Engineer: The target is an HTH domain-containing protein from Euryarchaeota, and the binder is a nanobody.
Target sequence: MIMYEKIYSFLKNEKEPISTKEIAEKIGITSGKATLGLLRLQEEGKIEGVEINSKLHWKIKEIDKKREKLEKKMR
Starting nanobody, the first template, numbered sequentially along the chain: QVQLVESGGGLVQPRGSLRLSCAASGFTLRFHDVSWYRQAPGKEREMVSTISDDNGKTNYSDSVKGRFTISRDNAKNTVYLHMNSLKPEDTAVYYCNAYEFPGNPWGQGTQVTVSS

Predicted structure:
């Protein structure tokens, strides 16, 4: 599995924005490697960064959240 | 303006050494994890080394472990990559990044060329 896809799948299950360091820890990779995947996902428009207490946190972009909720409701 | 500037690259012989610098302006580096990355032509950018914020814990990729050392000088607001035992395979543009800023763009990098 490509690392950025693993990060994206992880973020889709998080309810709150989560820091790069915590993402790296939970996935079992370095923060440097997590950053590569996160920046790629941001560039692809799938996630966005938010500043919480002067630290960068990550969440699924609002458009993708609405799309995912709509898909679940259509079941 | 928040900026990270890489410098210290150059042409070096195999088994040679170089020290790269990552100097920050517009923010204080000591509060951020800082990573070095490299990208050879036609290849994806890869992580080389990371130094954590205040306690200085370090991590290295397997390809550079034992040869490269990352360090931080908080008084100079700078992170260094000390590269020893350089190989032609280390030829790349080297970048630093302190991933904790929204919209954290890549800098121009600094070219390291190890002669074959």
Every structure and every binding outcome discussed here comes from a prediction model, not from a measurement. The first trial combines D54N in CDR2 with P102A and N104D in CDR3. What do the old residues do?

Analyst: In the template, the binder's Pro102 packs against the target's Leu56, Asn104 only grazes Leu39, and Asp54 has no steady contact with the target. The triple mutant is expected to be a much weaker binder, so the template stays. The model finds no reliable placement for the new side chains. Alanine offers Leu56 less surface than proline does, which may contribute, but the three mutations can't be separated.

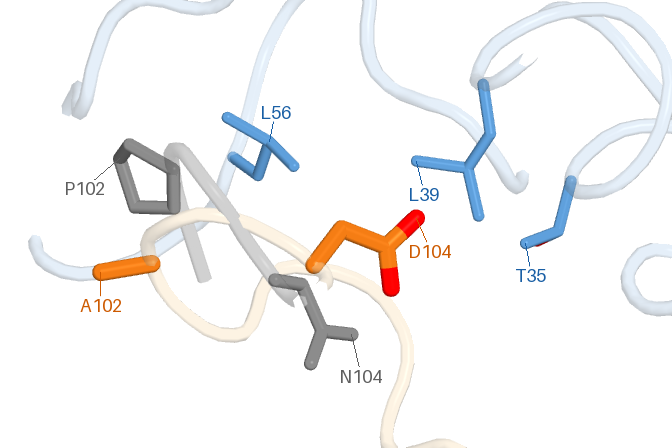
Close-up of P102A and N104D laid onto the earlier design's pose, with old side chains gray, new ones orange and the target's Thr35, Leu39 and Leu56 blue. Each close-up shows one of several predicted models, with close polar atoms joined by dashes; only those that persist from model to model count as bonds in the text.

Engineer: The next trial goes back to the same template and makes N59Q in CDR2 and E100Y in CDR3. What is at stake?

Analyst: Asn59 packs on the target's Thr30, and Glu100 forms a salt bridge with Lys55, on one of the target's strands. In the prediction this pair comes out far behind, and the template is kept. Neither new side chain settles into a trustworthy position. A likely factor is charge: tyrosine is neutral here and can't replace glutamate's salt bridge to a lysine. N59Q could also play a part.

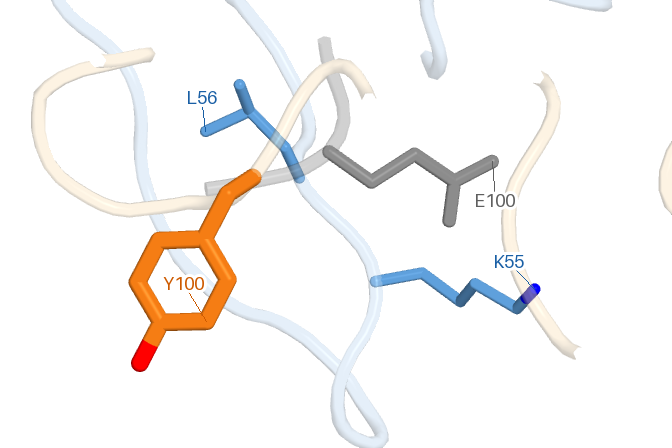
Close-up of E100Y laid onto the earlier design's pose, with the target's Lys55 and Leu56.

Engineer: Now two serines change: S35D in CDR1 and S52L in CDR2. Do they matter at the interface?

Analyst: Only lightly, by their contacts. Ser35 brushes the target's Gly32, and Ser52 brushes Lys21. Even so, the predicted effect is strongly negative, and the template doesn't change. The model can't place the variant's contacts with confidence. Both replacements are bulkier than serine, so crowding is one possible cause, though such slight contacts don't prove it.

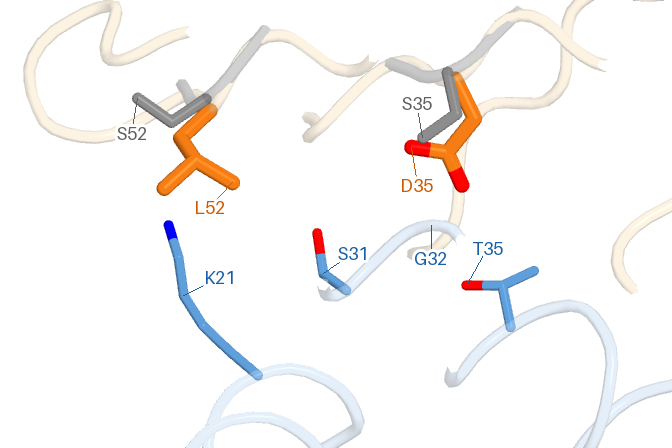
Close-up of S35D and S52L laid onto the earlier design's pose, with the target's Lys21, Ser31, Gly32 and Thr35.

Engineer: The following trial makes N55D in CDR2 with Y99E and P102R in CDR3. That adds two acidic residues and one basic residue. What do they replace?

Analyst: Tyr99 packs on the target's Thr20 and Thr35, Pro102 packs on Leu56, and Asn55 has no steady contact. With all three changed, the nanobody is expected to bind much more weakly, and the template carries on as before. No dependable contacts can be read for the new residues. The old contacts don't show which mutation is responsible, so none of the three should be ruled out on this evidence.

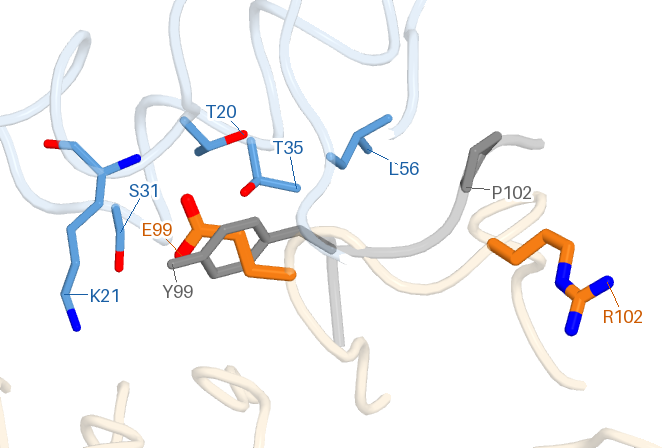
Close-up of Y99E and P102R laid onto the earlier design's pose, with the target's Thr20, Lys21, Ser31, Thr35 and Leu56.

Engineer: What about F31Q in CDR1, T50N in CDR2 and N97I in CDR3, all on that template?

Analyst: All three old residues sit at the margins of the contact. Phe31 lightly touches the target's Lys55, Thr50 lightly touches Ser31 and Gly32, and Asn97 does the same to Leu39. The variant comes out behind in the prediction, by a clear margin but not a drastic one, so it isn't carried forward. Its new contacts can't be assigned reliably. With so little contact to lose, the interface offers no firm explanation.

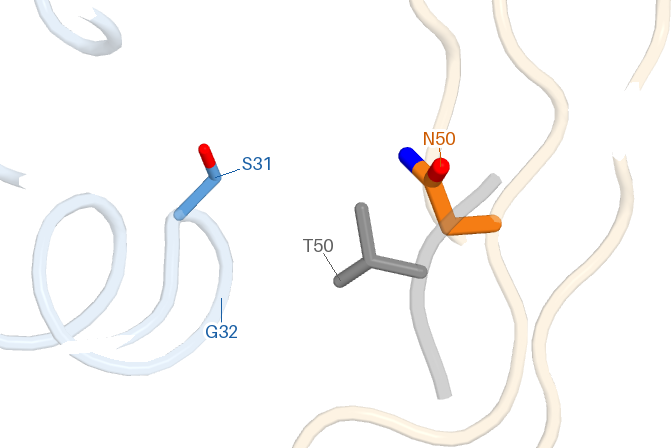
Close-up of T50N, with the target's Ser31 and Gly32.

Engineer: Position 50 comes up again, this time as T50L, together with P102Q and N104V in CDR3. What are the starting contacts?

Analyst: Thr50 lies lightly against the target's Ser31 and Gly32, Pro102 packs on Leu56, and Asn104 barely reaches Leu39. The prediction is a much weaker binder, and the template stays in place. The new side chains have no credible pose. Glutamine is more polar than proline and may suit the nonpolar Leu56 less well, but T50L and N104V are confounded with it.

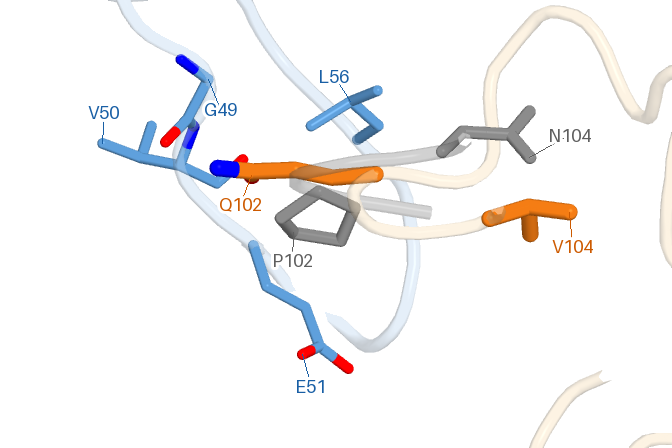
Close-up of P102Q and N104V laid onto the earlier design's pose, with the target's Gly49, Val50, Glu51 and Leu56.

Engineer: D33E in CDR1 keeps the negative charge and lengthens the side chain. It is paired with N104Q. What does Asp33 do?

Analyst: Asp33 makes a salt bridge with the target's Lys21 and a hydrogen bond to Ser31, while Asn104 has only a marginal contact with Leu39. The predicted effect is negative, so the template remains. The model gives no reliable picture of the new contacts. Glutamate has the right charge for Lys21, but its extra length may not suit a site where aspartate reaches two partners. N104Q may share the blame.

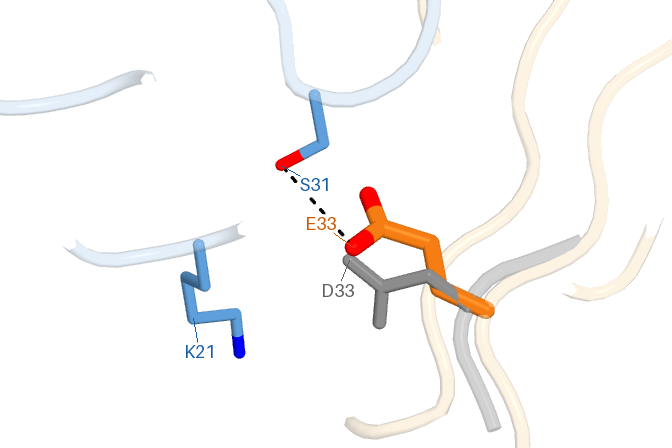
Close-up of D33E, with the target's Lys21 and Ser31.

Engineer: Here D33E returns, now with P102L instead of a change at 104. Does the new partner make a difference?

Analyst: The same two contacts are at risk at position 33, to the target's Lys21 and Ser31, along with Pro102's packing on Leu56. This pair is also expected to be a weaker binder, and it is set aside. Again, the new residues can't be placed with confidence. Leucine is still nonpolar, so lost polarity match at Leu56 is not an obvious cause. D33E is common to this trial and the last, which makes it a suspect, though neither trial isolates it.

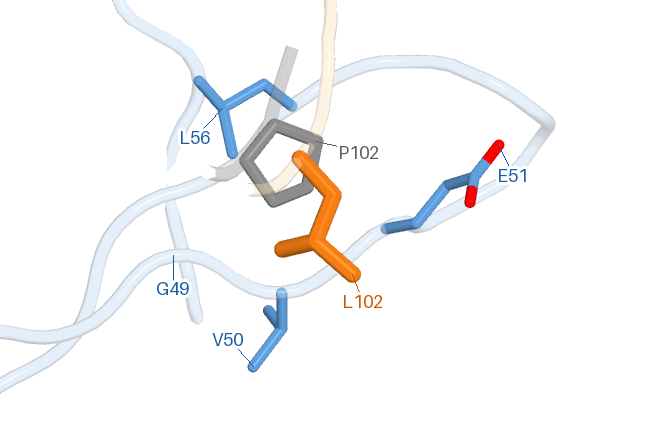
Close-up of P102L, with the target's Gly49, Val50, Glu51 and Leu56.

Engineer: Next is D33Q, which removes the charge altogether, with Y99T in CDR3. What should a reader weigh?

Analyst: Weigh Asp33's salt bridge with the target's Lys21 and its hydrogen bond to Ser31, plus Tyr99's packing on Thr20 and Thr35. The double mutant falls behind the template in the prediction, which therefore stands. No firm contacts emerge for either new residue. Glutamine is neutral and can't form a salt bridge with Lys21, a plausible reason for the loss. Threonine is also much smaller than tyrosine, so the two effects are mixed.

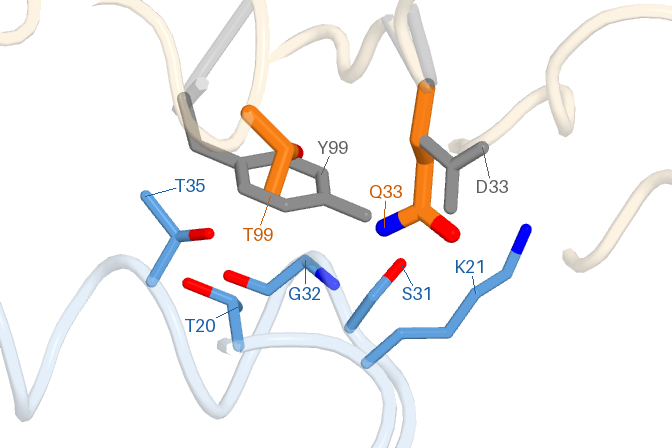
Close-up of D33Q and Y99T laid onto the earlier design's pose, with the target's Thr20, Lys21, Ser31, Gly32 and Thr35.

Engineer: This trial has F31L and S35N in CDR1 and T50P in CDR2. Are these all light contacts?

Analyst: Yes. Phe31 grazes the target's Lys55, Ser35 grazes Gly32, and Thr50 grazes Ser31 and Gly32. The combination is nevertheless predicted to bind less well, and the template is unchanged. Its contacts can't be resolved with any assurance. Asparagine is larger than serine, so crowding near Gly32 is possible, as it is for S35D. The other two mutations keep that uncertain.

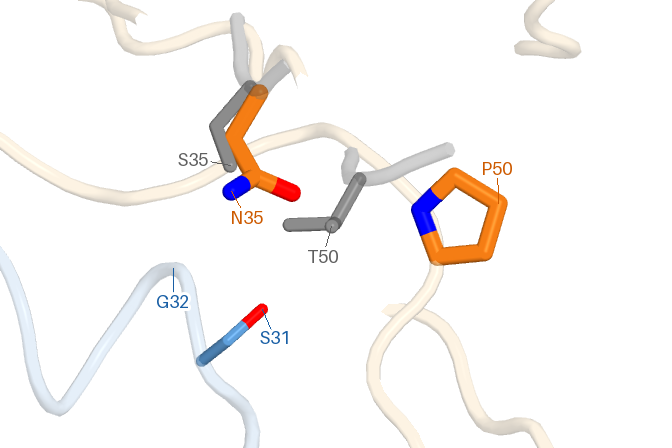
Close-up of S35N and T50P laid onto the earlier design's pose, with the target's Ser31 and Gly32.

Engineer: Y99E appears again, this time with D54S in CDR2. Which contacts does the template have at those positions?

Analyst: Tyr99 packs on the target's Thr20 and Thr35, and Asp54 has no steady contact. The double mutant comes out far ahead in the prediction and becomes the new template. Glu99 now packs on Ser31 and hydrogen-bonds to Thr35, while Ser54 lightly touches Lys21. Elsewhere, Asp33 adds packing on Lys21, and Glu100 gains hydrogen bonds to Ser19 and to the backbone of Thr20. Trp106 stops packing on Leu36. A polar, charged side chain may suit the polar Ser31 and Thr35 better than an aromatic one, but D54S shares the credit. Y99E also occurs in the earlier losing trial with N55D and P102R, so its effect may depend on its partners.

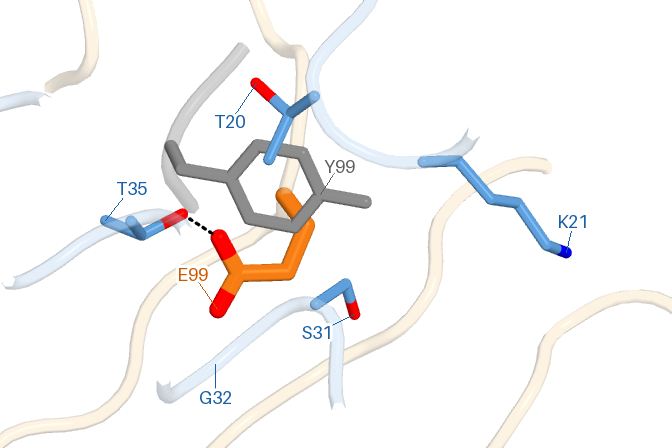
Close-up of Y99E, with the target's Thr20, Lys21, Ser31, Gly32 and Thr35.

Engineer: On this new template, the trial is D33W, S54A and E99A. What do the three residues do now?

Analyst: Asp33 packs on the target's Lys21, keeps its salt bridge there and hydrogen-bonds to Ser31. Ser54 skims Lys21, and Glu99 packs on Ser31 and hydrogen-bonds to Thr35. The triple mutant is expected to be a far weaker binder, so the new template holds. The model can't settle where the replacements go. Tryptophan and alanine carry no charge, so losing the salt bridge to Lys21 is a likely part of the problem, alongside the lost polar contact at Thr35.

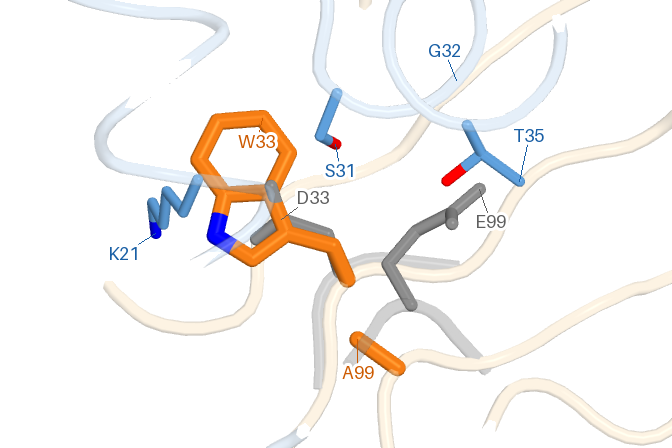
Close-up of D33W and E99A laid onto the earlier design's pose, with the target's Lys21, Ser31, Gly32 and Thr35.

Engineer: How about T50R in CDR2 with E99D and E100T in CDR3?

Analyst: Glu100 is the busiest of the three. It hydrogen-bonds to the target's Ser19 and to the backbone of Thr20 and Lys21, packs on Thr20, Lys21 and Lys55, has a salt bridge with Lys55, and pairs backbone to backbone with Leu56. Glu99 holds Ser31 and Thr35, and Thr50 lightly touches Thr30, Ser31 and Gly32. The predicted effect is strongly negative, and the template survives. No new contact is dependable. Threonine is shorter than glutamate and uncharged, so it probably can't replace Glu100's contacts. The other mutations may add to the loss.

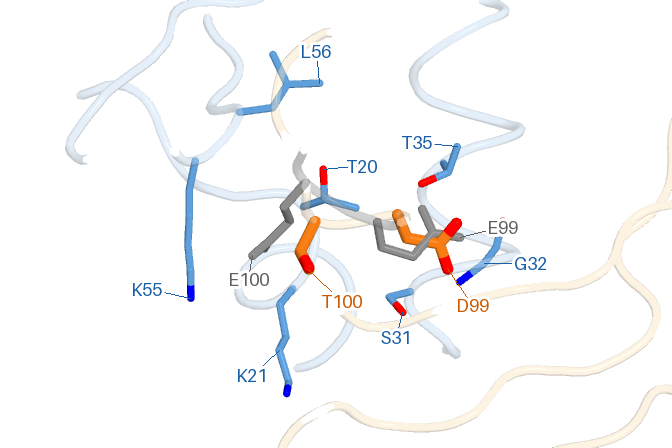
Close-up of E99D and E100T laid onto the earlier design's pose, with the target's Thr20, Lys21, Ser31, Gly32, Thr35, Lys55 and Leu56.

Engineer: N55D and K57R both fall in CDR2. Do the old residues reach the target at all?

Analyst: Neither Asn55 nor Lys57 has a steady contact with it. Still, the pair lands far behind in the prediction, and the template is retained. The model offers no trustworthy pose for the new residues. K57R preserves a positive charge, whereas N55D introduces a negative one, but the contacts don't explain the result.

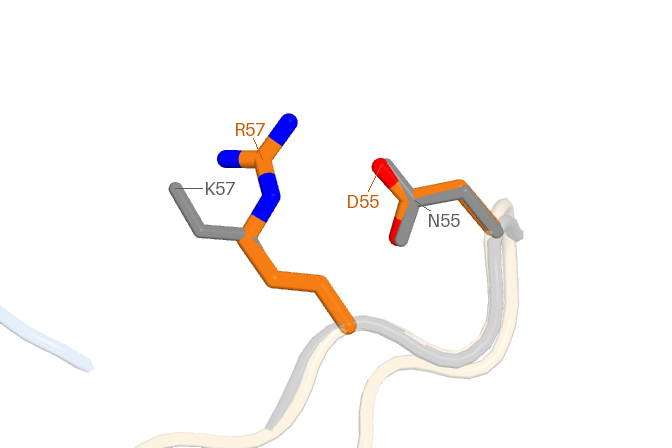
Close-up of N55D and K57R laid onto the earlier design's pose, with no target residue close enough to be drawn.

Engineer: E99Y restores the original tyrosine, and E100N accompanies it. What would be given up?

Analyst: Glu99's packing on the target's Ser31 and hydrogen bond to Thr35, and Glu100's network across Ser19, Thr20, Lys21, Lys55 and Leu56. This variant is expected to bind much less strongly, and the template stays. The new side chains have no well-defined contacts. Asparagine is neutral and shorter than glutamate, so it can't keep the salt bridge with Lys55. E99Y changes a second contact at once, so the loss can't be divided between them.

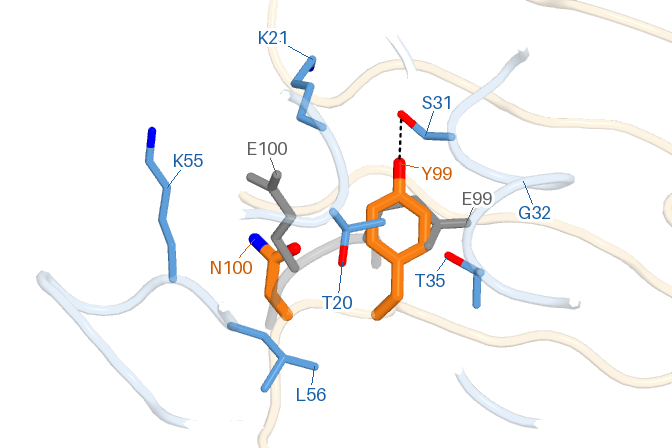
Close-up of E99Y and E100N, with the target's Thr20, Lys21, Ser31, Gly32, Thr35, Lys55 and Leu56.

Engineer: This one keeps E99Y, adds N55D and turns position 100 into glycine with E100G. What changes in the chemistry?

Analyst: Asn55 has no steady contact, but Glu99 and Glu100 hold the same target residues as in the previous trial. The prediction puts the triple mutant far behind, and the template isn't replaced. Nothing reliable can be said about its new contacts. Glycine has no side chain to offer Ser19, Lys21 or Lys55, which is a probable cause, but not an isolated one.

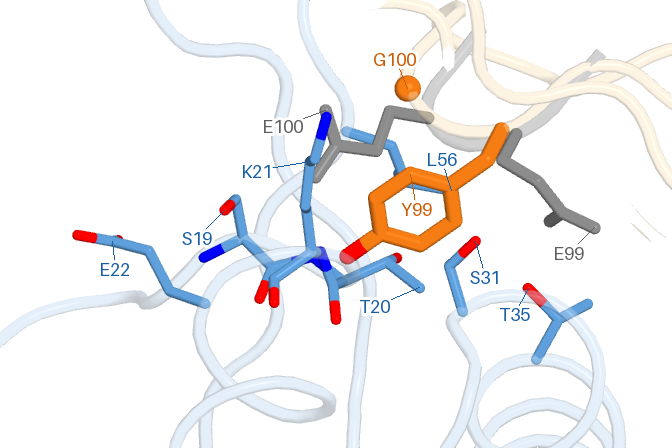
Close-up of E99Y and E100G laid onto the earlier design's pose, with the target's Ser19, Thr20, Lys21, Glu22, Ser31, Thr35 and Leu56.

Engineer: S54D and E99Y together undo both mutations that created this template, and P102A is added. What does each old residue touch?

Analyst: Ser54 lightly touches the target's Lys21, Glu99 holds Ser31 and Thr35, and Pro102 now packs on Glu51 and Ser54 of the target. The variant is expected to be a much weaker binder, and the template remains. Its contacts can't be placed with confidence. Since the sequence equals the starting design plus P102A, a loss fits the earlier gain from D54S and Y99E, and it says little about P102A itself.

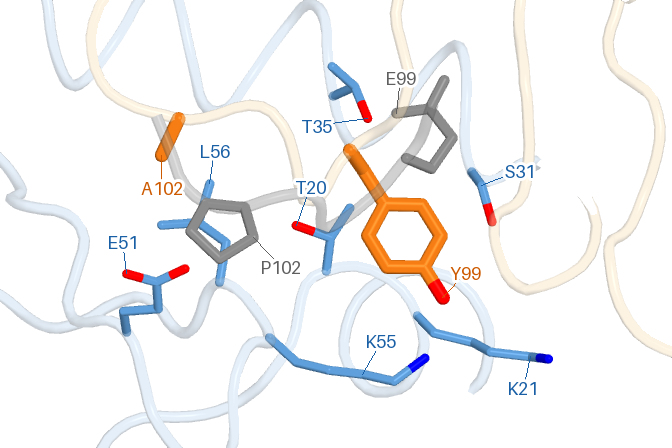
Close-up of E99Y and P102A, with the target's Thr20, Lys21, Ser31, Thr35, Glu51, Lys55 and Leu56.

Engineer: Consider F27P in CDR1 with F101Q and P102R in CDR3. What is the baseline?

Analyst: Phe27 has no steady contact, Phe101 barely meets the target's Leu56, and Pro102 packs on Glu51 and Ser54. This trial is expected to give a stronger binder, a clear gain, and it becomes the template. Pro27 still makes no steady contact, and Gln101 still only grazes Leu56. Arg102 packs on Glu51 but no longer on Ser54. Elsewhere, Pro105 now packs on Leu39 and Trp106 on Leu36, while Glu100 stops packing on Lys55. Arginine's positive charge probably suits the acidic Glu51, but the three mutations arrive together.

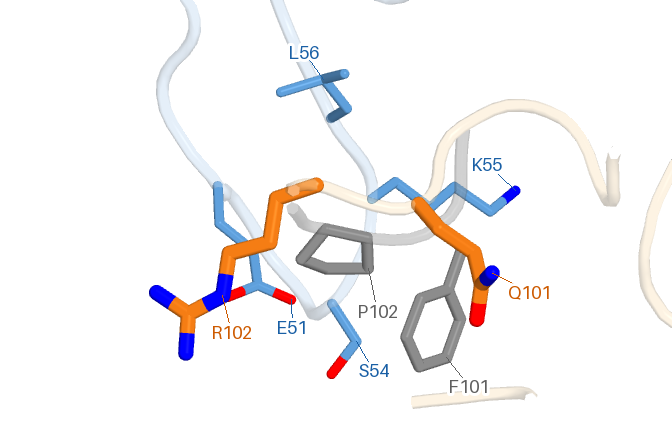
Close-up of F101Q and P102R, with the target's Glu51, Ser54, Lys55 and Leu56.

Engineer: Which design is best overall, and what does it teach about this target?

Analyst: The last template is the overall best, predicted to bind far better than the starting design, with moderate confidence in its interface. It carries F27P, D54S, Y99E, F101Q and P102R.
Final nanobody sequence: QVQLVESGGGLVQPRGSLRLSCAASGPTLRFHDVSWYRQAPGKEREMVSTISDSNGKTNYSDSVKGRFTISRDNAKNTVYLHMNSLKPEDTAVYYCNAEEQRGNPWGQGTQVTVSS

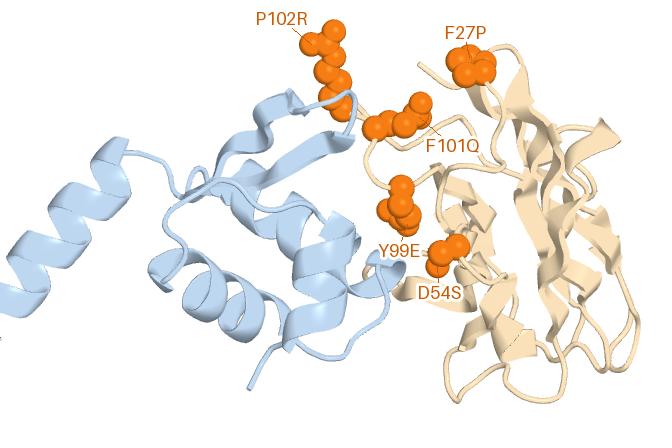
The whole final complex, with the target pale blue, the binder pale orange and the side chains that differ from the start shown as orange spheres.

Engineer: What does this target want from a binder?

Analyst: The predictions favor acidic side chains facing the target's Lys21. Asp33 and Asp53 both form salt bridges with it. Glutamate, glutamine and tryptophan at 33 all appear in losing trials, so both charge and length may matter there. Position 53 is never varied.

In CDR3, the predictions favor glutamate at 99, near Ser31 and Thr35, and at 100, near Ser19, Thr20, Lys21 and Leu56. Every replacement of Glu100 loses, though always in company. At 102, arginine beside Glu51 belongs to the best design, yet it also appears in an early loss, so its value may depend on the surrounding sequence.

The target also has a nonpolar patch around Leu36 and Leu39, next to Gly32. Tyr37, Met47, Pro105 and Trp106 cover it, and Arg45 packs on Leu36. None of these is varied, so keeping them is a cautious choice, not a tested rule.

As for what to avoid, the predictions advise against neutral residues at 33 or 100 and against larger side chains at 35. Changes at 50 and 104 never appear in a winning trial, and neither does N55D, although the contacts don't explain why. Because every trial changes at least two residues, these are leads to test one mutation at a time.